The target is the catalytic subunit of molybdopterin synthase from an unclassified Hydrogenobaculum, possibly a single domain of it, with the sequence: MIPKVSIGVEFIAREEDILRAVPKEVGASLTFLGIARASKEDGDIVELFYEAHEPMALKIFHDIRLKAIKDFSLIDAYIYHKIGSVKVGEVSFFVLVLGSHRDEVYKGSRFIVDEVKKEAPIWKKEVFKDGSSKWVMGA

The starting binder is a 117-residue nanobody with the sequence: QVQLVESGGGLVQSGDSLRLSCTASGRLSDFQRVGWYRQAPGKRRELVADIFGRRYTNYADSVKGRFTISRDNTKDTVYLQMNSLKPEDTAVYYCNAVNFPLRESYWGKGTQVTVSS

Computed backbone of the complex, before any changes:
Amino acid sequence: MIPKVSIGVEFIAREEDILRAVPKEVGASLTFLGIARASKEDGDIVELFYEAHEPMALKIFHDIRLKAIKDFSLIDAYIYHKIGSVKVGEVSFFVLVLGSHRDEVYKGSRFIVDEVKKEAPIWKKEVFKDGSSKWVMGA
Amino acid sequence: QVQLVESGGGLVQSGDSLRLSCTASGRLSDFQRVGWYRQAPGKRRELVADIFGRRYTNYADSVKGRFTISRDNTKDTVYLQMNSLKPEDTAVYYCNAVNFPLRESYWGKGTQVTVSS
Repeated sequence: MIPKVSIGVEFIAREEDILRAVPKEVGASLTFLGIARASKEDGDIVELFYEAHEPMALKIFHDIRLKAIKDFSLIDAYIYHKIGSVKVGEVSFFVLVLGSHRDEVYKGSRFIVDEVKKEAPIWKKEVFKDGSSKWVMGA
Repeated sequence: QVQLVESGGGLVQSGDSLRLSCTASGRLSDFQRVGWYRQAPGKRRELVADIFGRRYTNYADSVKGRFTISRDNTKDTVYLQMNSLKPEDTAVYYCNAVNFPLRESYWGKGTQVTVSS
């Protein structure tokens, strides 16, 4: 069985494997990808190093997923986040939402992404080209 | 350096309620985890309750349903509402706050709670 929530150094499943087995009543899916980035102000960042309170993060993912399914009548949802090193351009955060129609998947995806960023005990260290680093205060 | 100051302890009878407060000298919002521990004479310090972020709480089994932790970041204060107190709750109660990214952990000096029969 593919885990619905996960936090680890690698994503535990791929989107295509999840979509291969979706129920027939699924009429829409929506994927959000959080990508490690550098802005013009952050031009020397080469990677982000993620840490988390993993047991609490998993509990929070589980609670957010169940609330989203209930409140938006979703068929299913998947929430994965990486820990450890994530290079600029690589995906660190994955949310897949499955529903009957597009309106609920848009609303469900927005809710899940916003709640994870607001509530989950996940933080990051910016690692610069010169080898220096700094922790980012807050999420 | 952040200082944590507990208040609200005292002597009460079994069945009474108390509310503990812990005020930080800095911004409480800088701490991802805040909580309450207690230590009775001759026993190890034990977790009573903690709160991650705004609302994700954990409680020791011995206090679940009777105690409630909350935080008010606008007052830089964390609270422990203690209802239906028992003699077994007698201890010094300590406030703790943790900033995980900076590897910083701070403790208060404690406040005594004594529950008589």

Residues are numbered sequentially along each chain, not by an antibody scheme. All structures and shifts in binding described here come from computation rather than measurement.

The site on the target comprises helical residues (Met56, Lys59, Ile60, Asp63, Lys118, Glu119), strand residues (Glu51, Trp123, Trp135) and loop residues (His53, Pro121, Met137, Gly138). In the starting binder's CDR2, Phe52 rests against target His53 and Met56, and Tyr56 against target Met56, Ile60 and Glu119. Binder Arg54 and Arg55 both form salt bridges with target Glu119; Arg54 also lies against Lys118, and Arg55 pairs with Glu115. In CDR3, Phe100 meets target His53 and Trp123, Pro101 meets target Trp123 and Trp135, and Arg103 pairs with target Glu51. Each variant is made from, and compared with, the best design so far, called the parent.

With p.Phe52Asp, the binder is predicted to grip the target far worse. The phenyl ring covers target His53 and Met56 in the parent, whereas the variant cannot be placed reliably. A short, charged side chain probably offers little to this patch and is costly to strip of water.

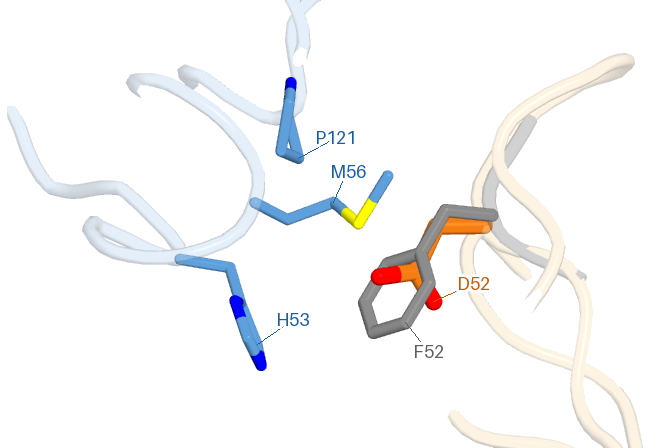
Close-up of p.Phe52Asp, laid onto the parent's pose near target His53, Met56 and Pro121, with the old side chain gray, the new one orange and target residues blue. Here and below, any dashes link polar atoms that lie close in one sampled model; the description keeps to bonds found in a majority of the models.

Predicted binding strength for the variant combining p.Leu102Ile and p.Arg103Lys is lower than for the parent. Binder Leu102 has no stable contact to lose, but Arg103 holds the salt bridge to target Glu51, and the variant's pose is uncertain. Lysine keeps the charge yet may not reproduce arginine's reach and geometry, although the two changes cannot be separated.

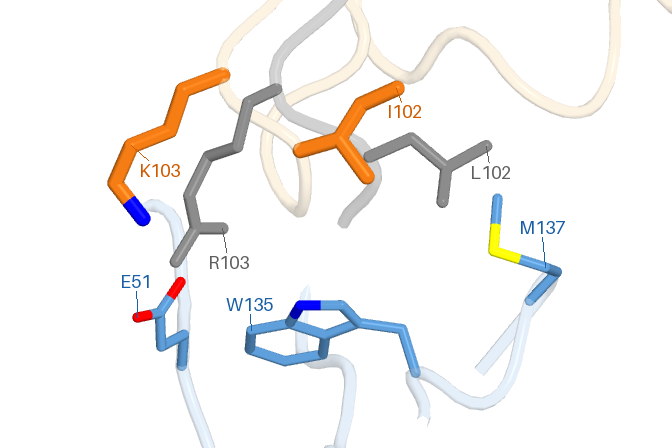
Close-up of p.Leu102Ile and p.Arg103Lys with target Glu51, Trp135 and Met137.

The variant carrying p.Tyr56Gln and p.Leu102Arg is predicted to be affinity-lowering. It exchanges the binder ring that lies across target Met56, Ile60 and Glu119 for a flexible amide, and adds a charge in CDR3. No dependable pose results. Lost nonpolar contact is a plausible cause, but either change could contribute.

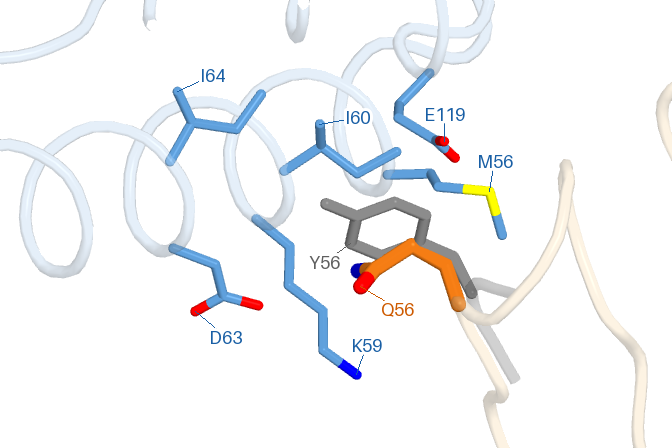
Close-up of p.Tyr56Gln with target Met56, Lys59, Ile60, Asp63, Ile64 and Glu119.

With p.Phe52Trp and p.Arg54Gly, the modelled binder grips the target far better. Tryptophan keeps the contacts with target His53 and Met56 and extends to Pro121. Glycine gives up the salt bridge to target Glu119, but its backbone hydrogen-bonds to that residue, and a positive charge no longer sits beside target Lys118. Binder Arg55 loses its packing against target Glu119, as does binder Tyr56 against target Met56. Broader aromatic cover and relief of repulsion may both help, though neither is tested alone. This variant becomes the parent.

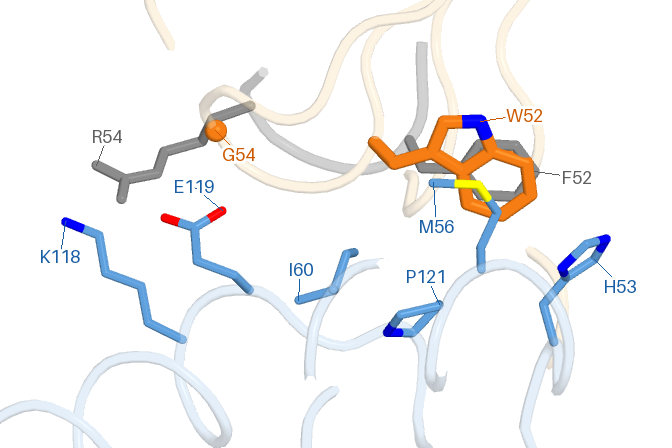
Close-up of p.Phe52Trp and p.Arg54Gly with target His53, Met56, Ile60, Lys118, Glu119 and Pro121.

Computed binding strength for p.Leu28Ile is about level with the parent's. Neither isomer makes a lasting target contact from this CDR1 position, so rearranging the side chain's branch probably matters little. The change is not retained.

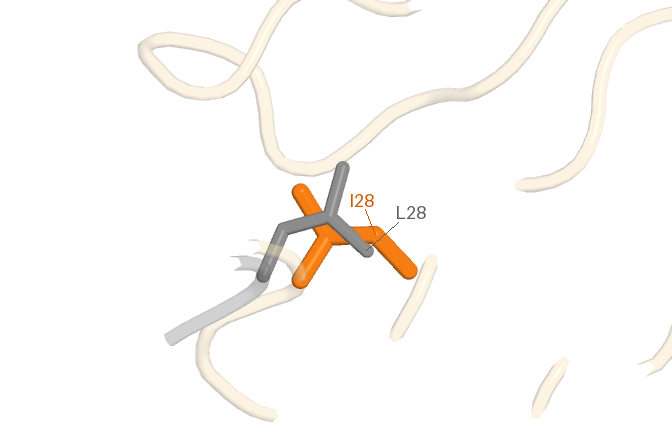
Close-up of p.Leu28Ile, with no target residue near enough to be drawn.

Variant p.Pro101Arg is computed to be affinity-lowering. Arginine keeps proline's contacts with target Trp123 and Trp135 and adds Val136 and Met137, while binder Tyr56 gains a hydrogen bond to target Glu115. These gains do not explain the result. Proline may be valuable for stiffening CDR3 and presenting a compact, uncharged ring to the tryptophans.

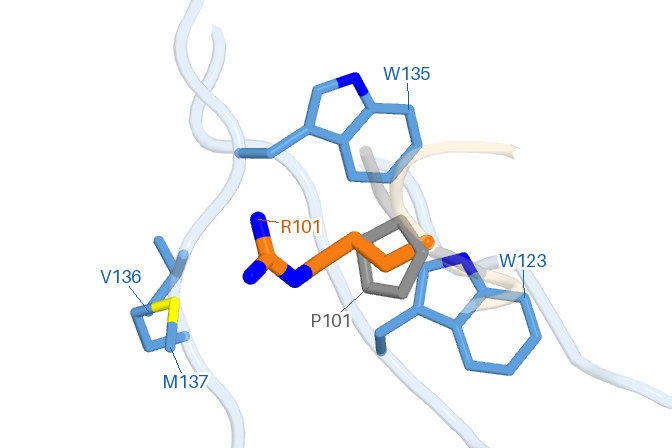
Close-up of p.Pro101Arg with target Trp123, Trp135, Val136 and Met137.

With p.Arg55Asn and p.Tyr56Leu, the binder is expected to grip far worse. In the parent, Arg55 pairs with target Glu115, and Tyr56 spans target Ile60, Asp63 and Glu119; the variant finds no convincing position. Leucine is nonpolar but lacks tyrosine's flat face and hydroxyl, which may matter on this mixed surface. Its share of the loss is not isolated.

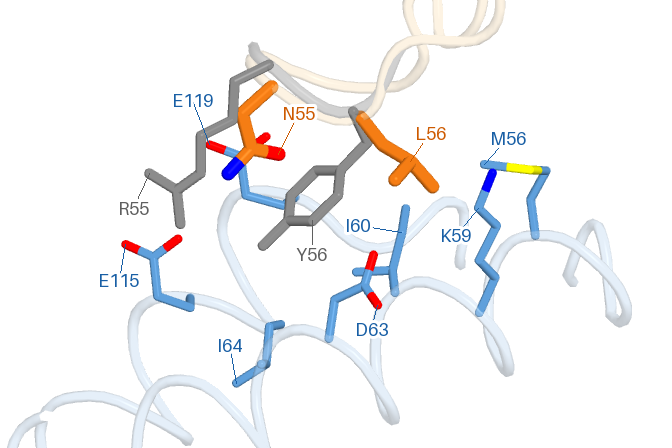
Close-up of p.Arg55Asn and p.Tyr56Leu, laid onto the parent's pose near target Met56, Ile60, Asp63, Glu115 and Glu119.

Predicted binding strength for p.Trp52Phe with p.Asn58Thr falls far below the parent's. The changes shrink the ring that reaches target Pro121 and replace the CDR2 amide that hydrogen-bonds to target Lys59, leaving the pose unresolved. Phenylalanine does yield an interface in the starting design, so the smaller ring may not be the whole explanation.

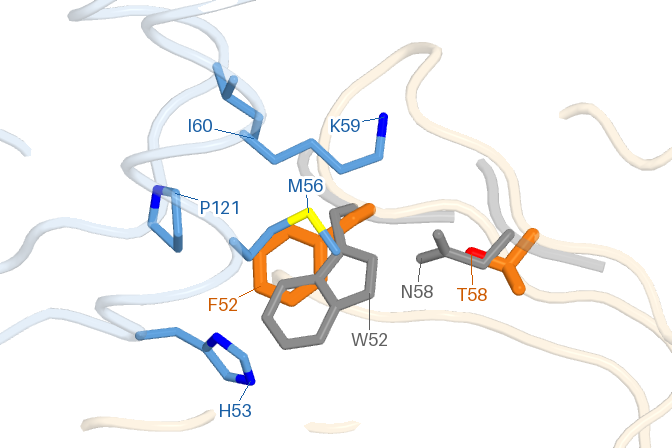
Close-up of p.Trp52Phe and p.Asn58Thr with target His53, Met56, Lys59, Ile60 and Pro121.

Variant p.Arg103Tyr is modelled as affinity-lowering. The salt bridge to target Glu51 gives way to a glancing contact, and a new contact between binder Gln32 and target Trp123 evidently does not compensate. As a single change, this suggests that the charge pair is useful and that a neutral ring is a poor substitute.

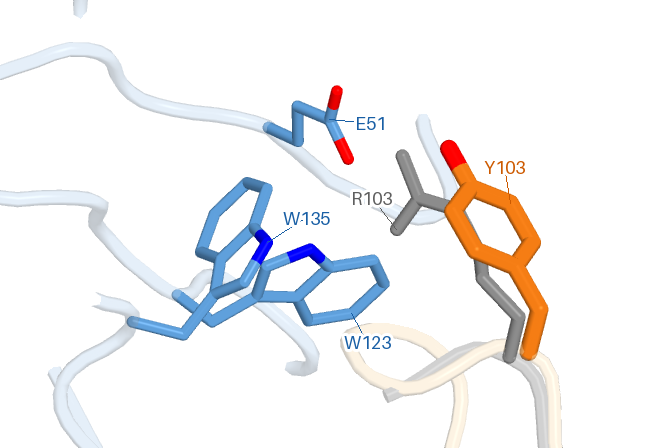
Close-up of p.Arg103Tyr with target Glu51, Trp123 and Trp135.

With p.Gly54Phe and p.Asn58Leu, the predicted grip is far worse, and the binder cannot be positioned with confidence. Phenylalanine adds bulk where the parent's backbone approaches target Glu119, and leucine's side chain cannot accept a hydrogen bond from target Lys59. Crowding, the lost polar partner or both could be responsible.

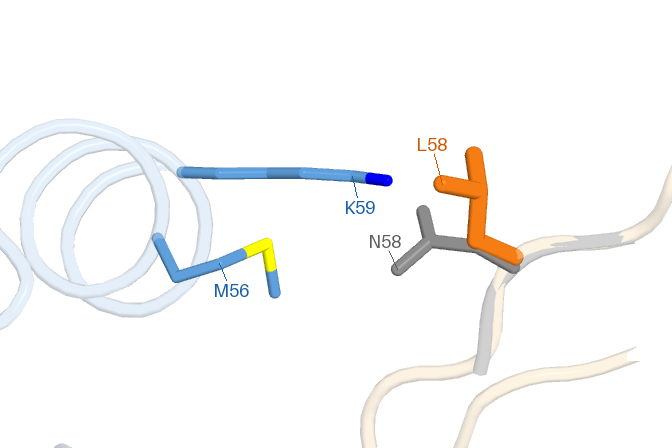
Close-up of p.Asn58Leu, laid onto the parent's pose near target Met56 and Lys59.

Modelled binding strength for p.Arg55His is roughly that of the parent. The salt bridge to target Glu115 disappears, and the imidazole instead leans against target Glu119. The bridge therefore seems replaceable, but the exchange brings no clear advantage and the parent is kept.

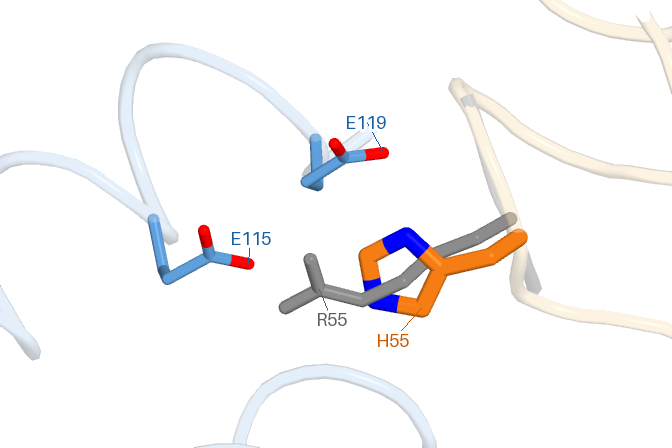
Close-up of p.Arg55His with target Glu115 and Glu119.

The variant joining p.Asn58Tyr and p.Arg103Gln is predicted to be strongly affinity-lowering. It replaces the binder's partners for both target Lys59 and target Glu51, and no trustworthy pose emerges. Glutamine cannot form a salt bridge, and tyrosine may be too long to stand in for asparagine, but their separate effects are unknown.

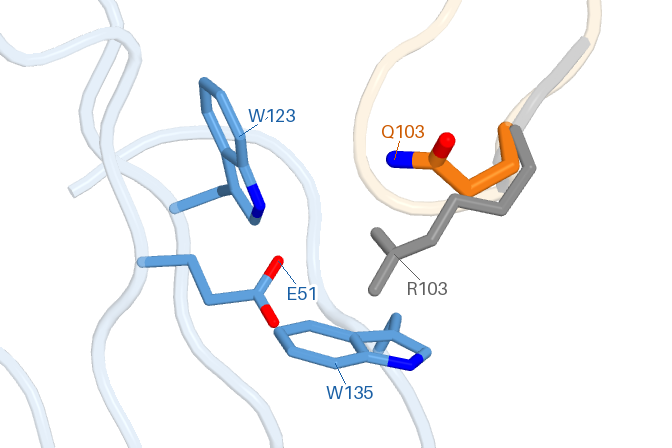
Close-up of p.Arg103Gln, laid onto the parent's pose near target Glu51, Trp123 and Trp135.

With p.Trp52Arg and p.Phe100Ala, the binder is computed to grip far worse. The parent's two rings both meet target His53, with Trp52 continuing to target Met56 and Pro121, and Phe100 to target Trp123. Without them the placement is uncertain, probably because a charged chain and a methyl group cannot cover the same surface.

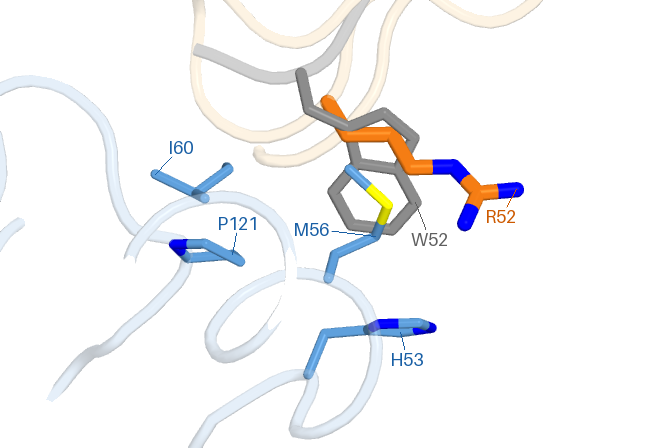
Close-up of p.Trp52Arg, laid onto the parent's pose near target His53, Met56, Ile60 and Pro121.

Expected binding strength for p.Phe31Tyr with p.Asn99Thr is below the parent's. Binder position 31 has no persistent target contact with either ring, while Thr99 loses the contact that Asn99 makes with target Met137. That loss may contribute, although an indirect effect of either change on loop shape is also possible.

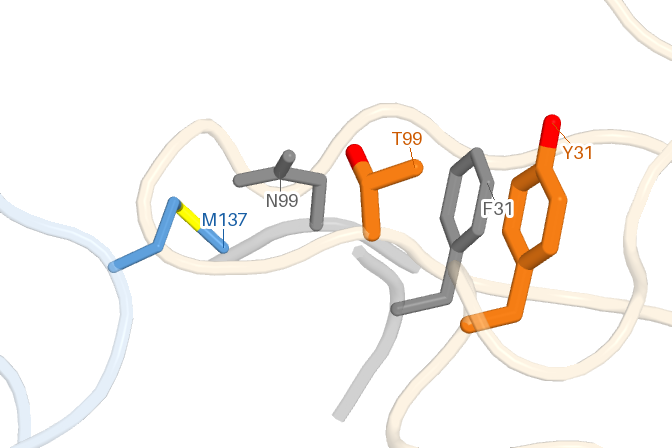
Close-up of p.Phe31Tyr and p.Asn99Thr with target Met137.

The combination of p.Tyr56Trp and p.Pro101Glu is modelled as strongly affinity-lowering. It enlarges the binder ring beside target Ile60, Asp63 and Glu119 and puts a carboxylate in place of the proline against target Trp123 and Trp135. The pose becomes unreliable. An acid is likely a poor match for those tryptophans, though the bulkier ring may also fit badly.

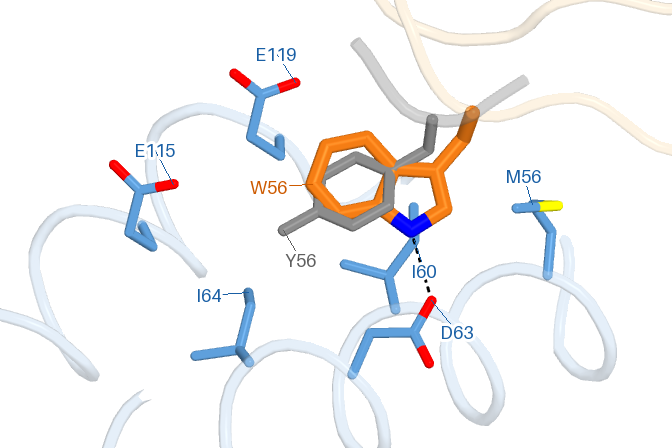
Close-up of p.Tyr56Trp with target Met56, Ile60, Asp63, Ile64, Glu115 and Glu119.

With p.Phe31Leu and p.Leu102Arg, the binder is predicted to grip worse. Neither position holds a consistent target contact before or after, so the contacts offer no explanation. These residues may instead help to support the binder's loops.

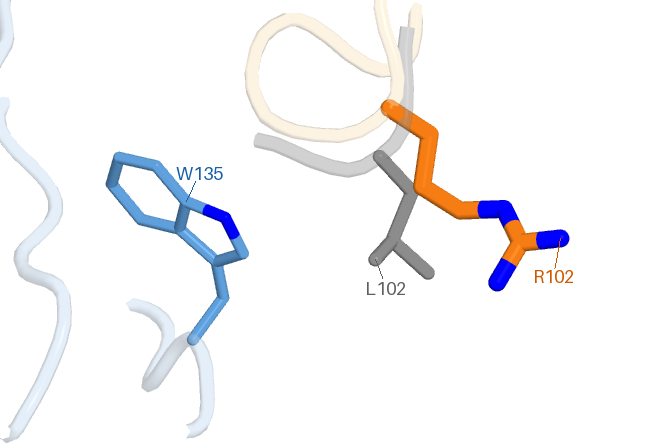
Close-up of p.Leu102Arg with target Trp135.

Predicted binding strength for p.Arg55Ser is higher than for the parent. Serine gives up the salt bridge to target Glu115 and hydrogen-bonds to target Glu119 through both side chain and backbone. Binder Gly54 gains a backbone-to-backbone hydrogen bond with target Lys118, while binder Tyr56 recovers its contact with target Met56 and hydrogen-bonds to target Asp63. The short hydroxyl side chain seems to let CDR2 settle more snugly than arginine or histidine does. The change is carried forward.

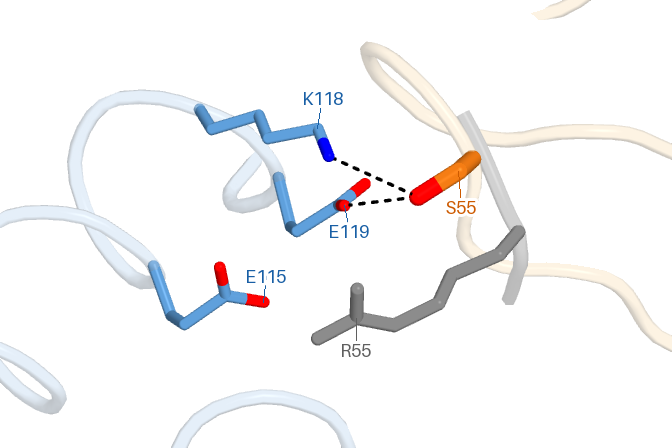
Close-up of p.Arg55Ser with target Glu115, Lys118 and Glu119.

The best design overall thus carries p.Phe52Trp, p.Arg54Gly and p.Arg55Ser, all in CDR2. It is predicted to bind far better than the starting nanobody, with moderate confidence in the modelled interface. Its sequence is: QVQLVESGGGLVQSGDSLRLSCTASGRLSDFQRVGWYRQAPGKRRELVADIWGGSYTNYADSVKGRFTISRDNTKDTVYLQMNSLKPEDTAVYYCNAVNFPLRESYWGKGTQVTVSS

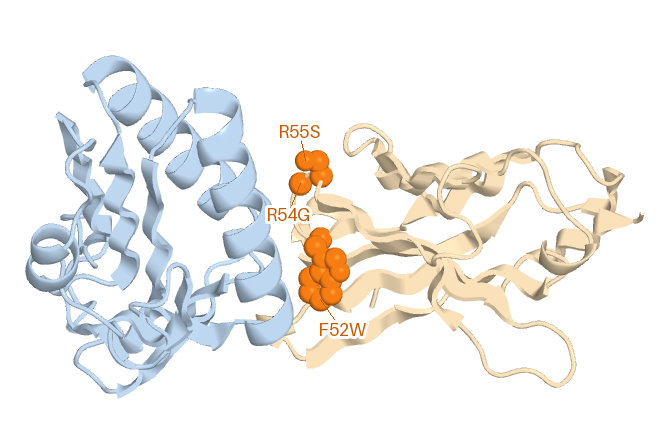
The whole final complex, with the target pale blue, the binder pale orange and the side chains that differ from the start shown as orange spheres.

For this target, the predictions favor a CDR2 that combines aromatic cover with close hydrogen bonding. Binder position 52 suits a large aromatic, with tryptophan spanning target His53, Met56 and Pro121. Positions 54 and 55 do best as glycine and serine, which bond to target Lys118 and Glu119, although the evidence for Trp52 and Gly54 is joint. Position 56 suits tyrosine, whose ring and hydroxyl match the surface around target Met56, Ile60 and Asp63, and position 58 a small amide facing target Lys59. In CDR3, the predictions favor an aromatic at 100 against target His53 and Trp123, proline at 101 against target Trp123, Trp135 and Met137, leucine at 102 beside target Met137, and arginine at 103 for target Glu51. The preferences at binder positions 56, 58, 100 and 102 rest on paired changes and are less certain.

The predictions disfavor charged side chains at binder positions 52 and 101, loss of the arginine at 103, and probably bulk at 54. They also give no reason to pursue every available salt bridge, since the best design does without those to target Glu115 and Glu119 and meets that part of the site through hydrogen bonds and close packing.